Side-chain swaps in an antibody Fv modelled against ribonuclease HII

The target was ribonuclease HII from Campylobacterales.

Target sequence: MICGIDEAGRGCICGSMFMCGVLGTEETLENLGIKDSKKLSESKRKAIAQELQILAKQHHIAYHIVEKTATQIDSQGLSACLKSALTEITTYFSSQTHTFIFDGNTTFGLTLKAPQTLQTIIKGDSKHLLIGAASILAKVAKDTQMHQLHEQYPHYNLASNKGYGTKAHIQAISQYGYTPFHRRSFAITPTPKL

Starting Fv, numbered sequentially along each chain: VH: EVQLQQSGAELVKPGASVKLSCTASGFTINDYSIHWVKQRPEQGLEWIGRIMPYKGNAKYDPKFQGKATITADTSSNSAYLQLSSLTSEDTAVYYCSRLSPSLVLGYWGQGTLVTVSA VL: DIQMTQSPSSLSASLGGKVTITCKASQDIYGDLAWYQHKPGKGPRLLIHYASNLEPGIPSRFSGSGSGRDYSFSISNLEPEDIATYYCLQYYSGFTFGGGTKLEIK

Nothing was measured in the laboratory: every structure was predicted, and each effect was judged by a computed interface score.

The first design introduced light Y92P in CDR-L3, where tyrosine had only grazed target M1 and T25. It was predicted to bind more tightly than the start and was kept. Proline packed against both residues, suggesting that a compact ring fitted better, although neighbouring contacts also shifted.

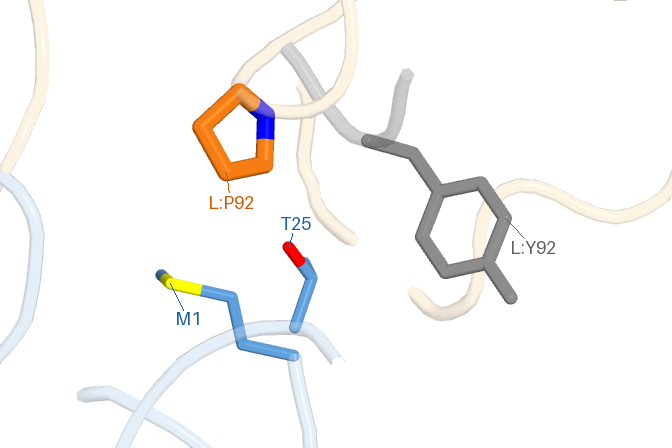
Light Y92P beside target M1 and T25, with the old side chain overlaid in gray, the new one orange and the target blue. Only one of the repeated predictions is pictured each time, with dashes for its possible hydrogen bonds; only those that persist from model to model count as bonds in the text.

Heavy S102Y replaced a CDR-H3 serine that scarcely reached target Q96. The design was superior by the score and was carried forward. Tyrosine lay against Q96, probably supplying surface that serine lacked, and heavy L103 gained contact with target H60.

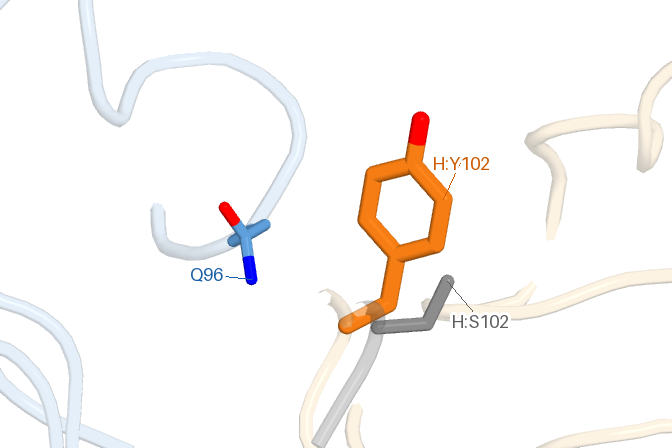
Heavy S102Y with target Q96.

The next design combined heavy K59R, light D32T and light S93A. The lysine had formed a salt bridge with target E27, the aspartate had packed on target M1 and hydrogen-bonded to its backbone, and the serine had brushed target T25 and E27. Predicted binding was far weaker. Alanine rested on T25 and threonine on M1, but the salt bridge and hydrogen bond vanished; either loss may have mattered.

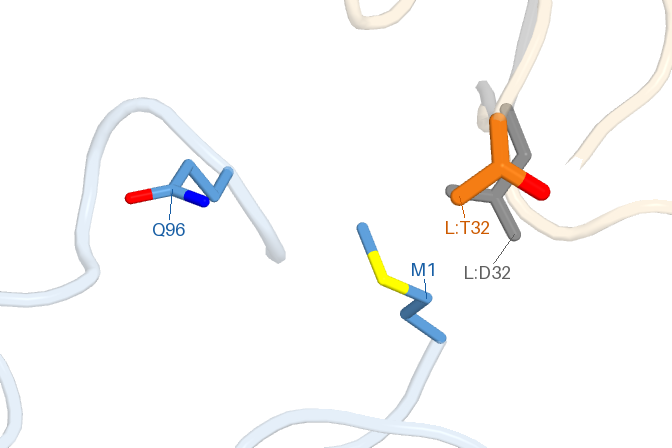
Light D32T with target M1 and Q96.

Heavy L103N altered a CDR-H3 leucine nestled against target M1, H59, H60 and I61. The swap was expected to hurt greatly. Asparagine still met M1 and hydrogen-bonded to the H59 backbone, which apparently could not replace the leucine's broad nonpolar packing.

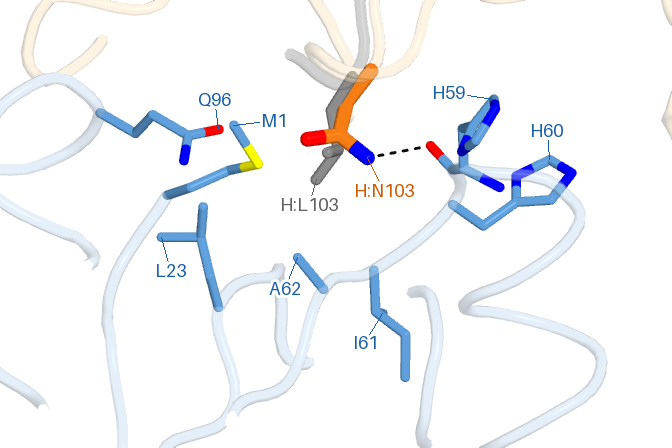
Heavy L103N among target M1, L23, H59, H60, I61, A62 and Q96.

Heavy P101L exchanged the CDR-H3 proline resting on target H59. This design was far inferior by the score. Leucine only skimmed target H59 and Q96, and heavy L99 lost target H60, so proline may have held the loop in shape.

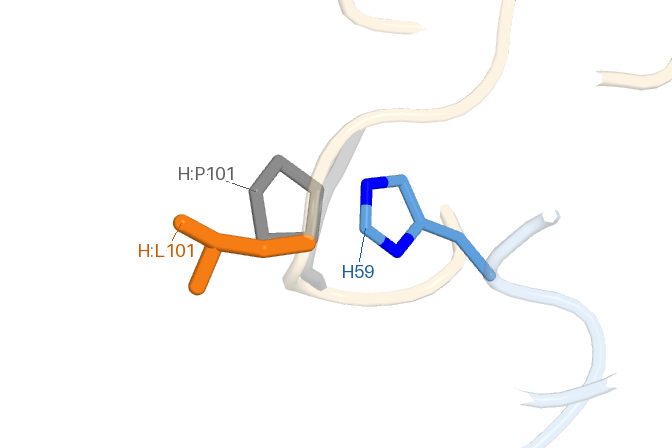
Heavy P101L with target H59.

Heavy Y32M, light D32S and light Y50F were tried together. Heavy Y32 had packed on target Q58 and H59, light D32 had held target M1, and light Y50 had covered target S95 to H98, hydrogen-bonding to H98. The combination was predicted to bind more weakly. Methionine and phenylalanine preserved the packing, but serine kept only the M1 backbone bond and phenylalanine, lacking a hydroxyl, made no bonds to H98. The separate costs were unresolved.

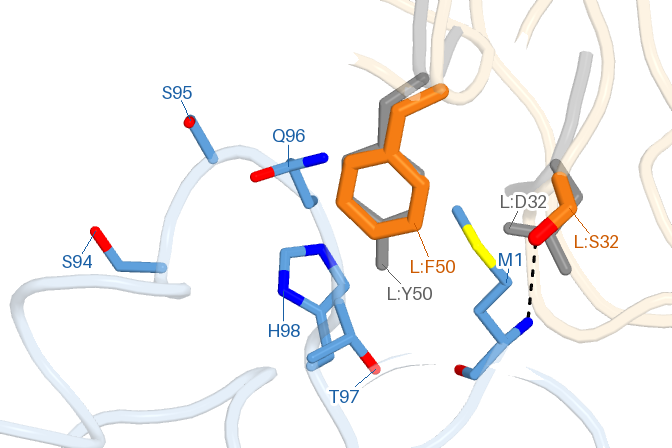
Light Y50F and D32S with target M1 and S94 to H98.

Another design joined heavy S100L, light D32T and light S93L. The heavy serine had lain at the edge of target H59, the aspartate against target M1, and the light serine near target T25 and E27. It was far inferior to the best design so far by the score. No reliable pose emerged, leaving no contacts to explain the result.

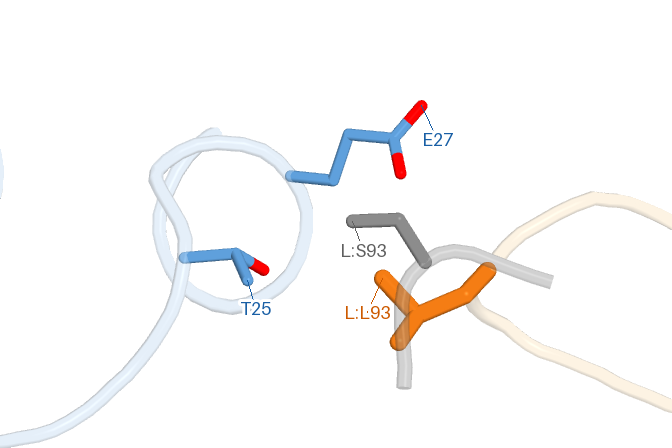
Light S93L with target T25 and E27.

Heavy Y54M, Y102T and L103H changed residues that packed, respectively, on target I54, on Q96, and on M1 and H59 to I61. Together they were expected to hurt. Methionine retained I54, while threonine hardly reached Q96. Histidine added contact with target A62 and hydrogen bonds to Q96 and the H59 backbone, but lost H60. As with asparagine, new polar contacts seemed a poor trade, though the blame could not be apportioned.

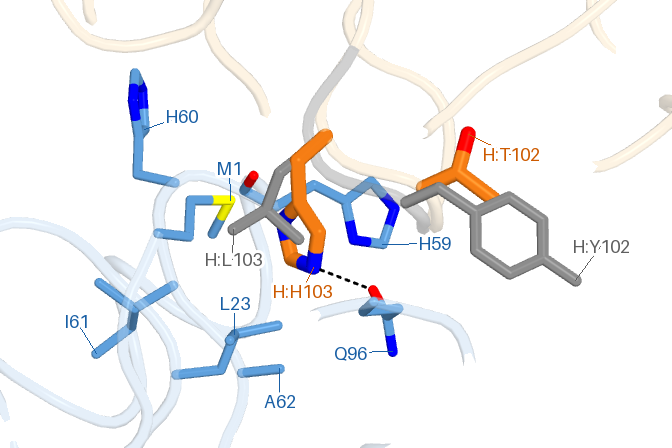
Heavy L103H and Y102T with target M1, L23, H59 to A62 and Q96.

Light Y50L, alone, replaced the CDR-L2 tyrosine lying along target S95 to H98. Binding was predicted to be weaker. Leucine covered the same stretch without hydrogen-bonding to H98, and heavy S33 and L99 lost their contacts with target H60. Taken with the phenylalanine variant, this suggested that the hydroxyl mattered.

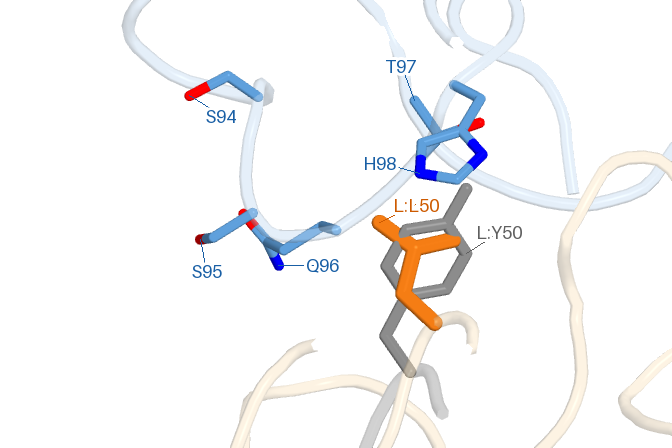
Light Y50L along target S94 to H98.

Heavy Y54R changed the CDR-H2 tyrosine packed against helical target residue I54. The design was inferior by the score. Arginine kept that contact and formed a salt bridge with target E51, but heavy L99 lost target H60. A flat ring may have suited the helix better than a flexible arginine or methionine.

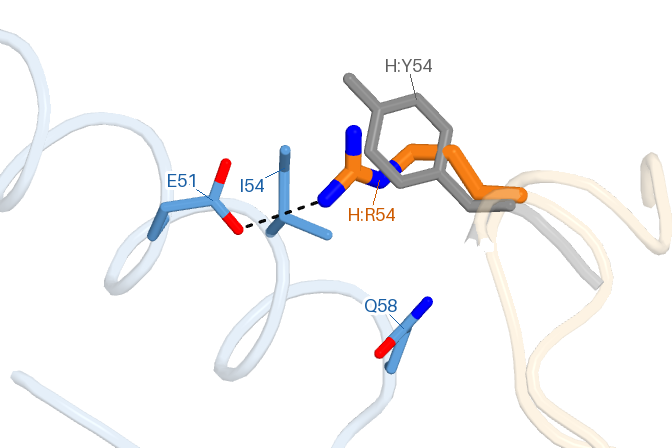
Heavy Y54R with target E51, I54 and Q58.

Heavy L99V shortened the CDR-H3 leucine that lay against target H59 and H60. Much weaker binding was predicted, and the complex could not be placed with confidence. Leucine's particular shape may have been needed to meet both histidines.

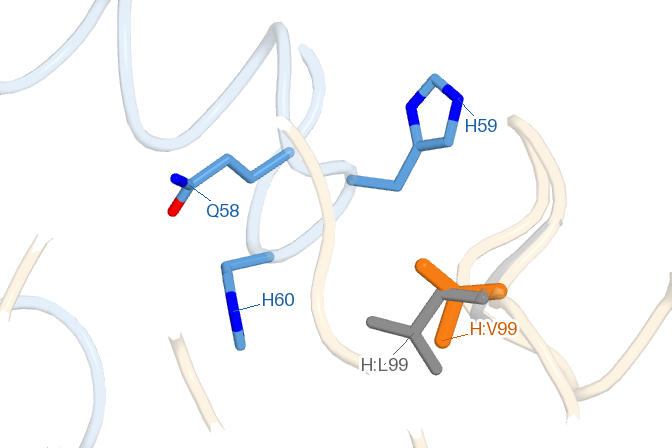
Heavy L99V with target Q58, H59 and H60.

Heavy K59Y and R98N were then paired with light Y50L. The lysine had bridged to target E27, the arginine had grazed target H59, and the tyrosine had bonded to target H98. The set was expected to hurt. Neither new heavy residue made steady contact, leucine again lacked the H98 bonds, and heavy D31 and S33 lost target K57 and H60, respectively. Since light Y50L was unfavorable alone, the heavy swaps' share was uncertain.

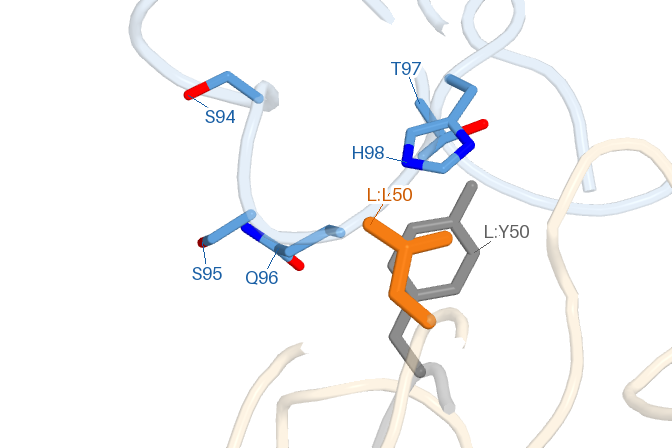
Light Y50L beside target S94 to H98.

Heavy Y32H came with light G31W and A51T. The tyrosine had packed on target Q58 and H59, whereas neither light residue had steadily touched the target. This design was predicted to bind more tightly and became the best design so far. Tryptophan packed on target H98, histidine only brushed target K57 to H59, and threonine made no steady contact. Light Y91 regained target M1, while light Y50 lost target S95. The added aromatic surface was a plausible cause, but no swap was tested alone.

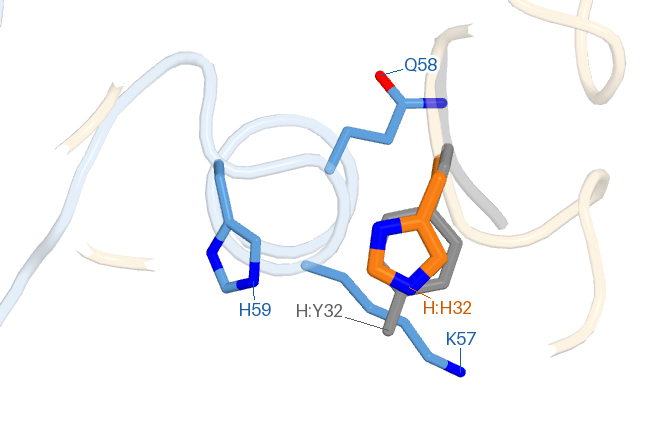
Heavy Y32H with target K57, Q58 and H59.

Heavy S33D, R98A and L99F followed. Serine had packed on and hydrogen-bonded to target H60, arginine had skimmed target H59, and leucine had touched both. The design was far inferior by the score. Aspartate preserved the serine's contacts, alanine made none, and phenylalanine met only H59. Despite some new contacts elsewhere, this again hinted that leucine's shape mattered, without isolating it.

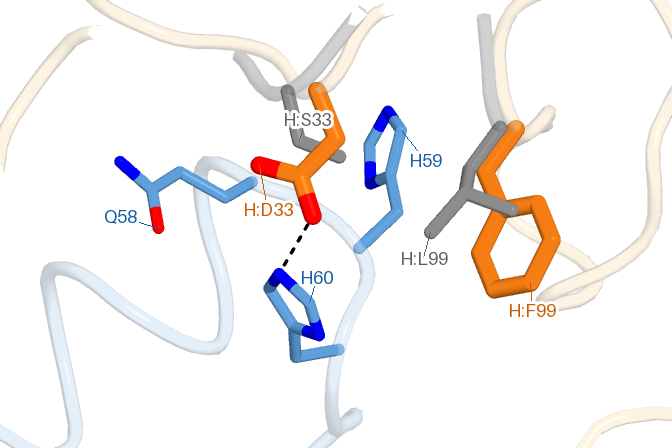
Heavy S33D and L99F with target Q58, H59 and H60.

Heavy R50K, Y54R and P101S replaced an arginine just reaching target H60, the tyrosine on target I54 and the proline on target H59. They were expected to hurt severely, and no dependable pose was found. Two of these positions had already proved sensitive, but contacts offered no further explanation.

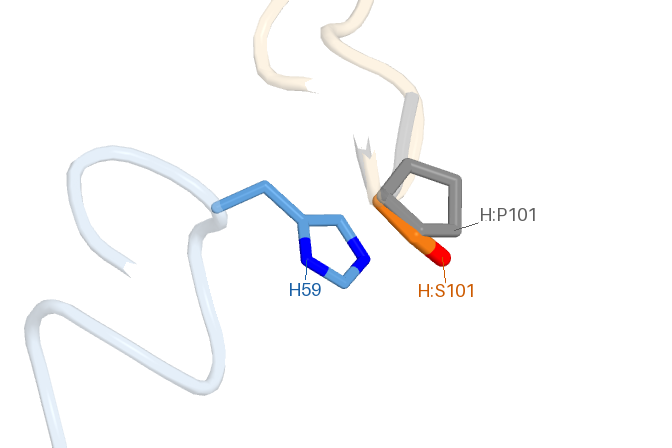
Heavy P101S, laid onto the earlier design's pose, with target H59.

Heavy D31Y replaced the CDR-H1 aspartate that formed a salt bridge with target K57. Weaker binding was predicted. Tyrosine still packed on K57 and gained a backbone hydrogen bond with target Q58, but these probably did not make up for the lost charge pairing.

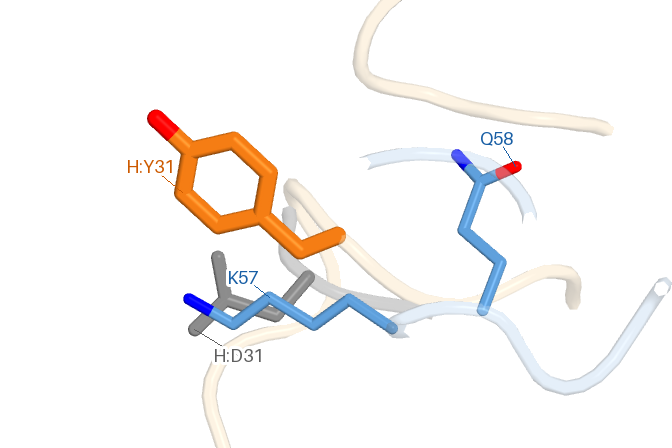
Heavy D31Y with target K57 and Q58.

Heavy N57L changed a CDR-H2 residue with no steady target contact. The score was essentially unchanged, and the swap was not kept. Leucine made no steady contact either, which likely explained the indifference.

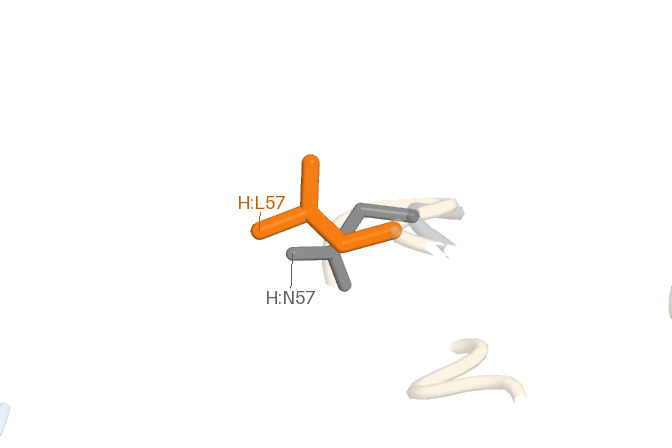
Heavy N57L, with no target residue near enough to draw.

The best design overall carried heavy Y32H and S102Y with light G31W, A51T and Y92P. Its interface was confidently modelled, and it was predicted to bind far more tightly than the start.

Final sequence: VH: EVQLQQSGAELVKPGASVKLSCTASGFTINDHSIHWVKQRPEQGLEWIGRIMPYKGNAKYDPKFQGKATITADTSSNSAYLQLSSLTSEDTAVYYCSRLSPYLVLGYWGQGTLVTVSA VL: DIQMTQSPSSLSASLGGKVTITCKASQDIYWDLAWYQHKPGKGPRLLIHYTSNLEPGIPSRFSGSGSGRDYSFSISNLEPEDIATYYCLQYPSGFTFGGGTKLEIK

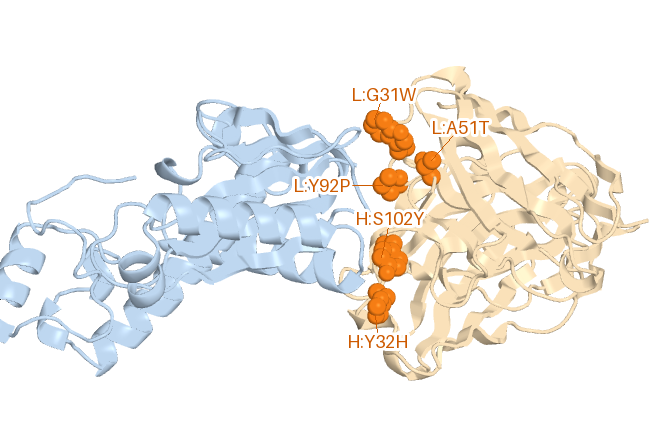
The final complex, with the target pale blue, the binder pale orange and side chains differing from the start as orange spheres.

The predictions favored a nonpolar CDR-H3 core around target H59 and H60, with leucine at heavy 99 and 103 and proline at heavy 101. Around it they favored rings: heavy Y54 on target I54, heavy Y102 on target Q96, light P92 on target M1 and T25, and light Y50 with its hydroxyl available to target H98, possibly aided by light W31. Heavy D31 supplied the preferred negative charge opposite target K57. Light D32 at target M1 and heavy K59 near target E27 also seemed worth retaining, though they were changed only in combinations. Heavy S33 bonded to target H60 and heavy K55 to target E51, but neither was tested alone. The predictions argued against resizing the core side chains, removing the light Y50 hydroxyl, or trading close packing for a new hydrogen bond or salt bridge.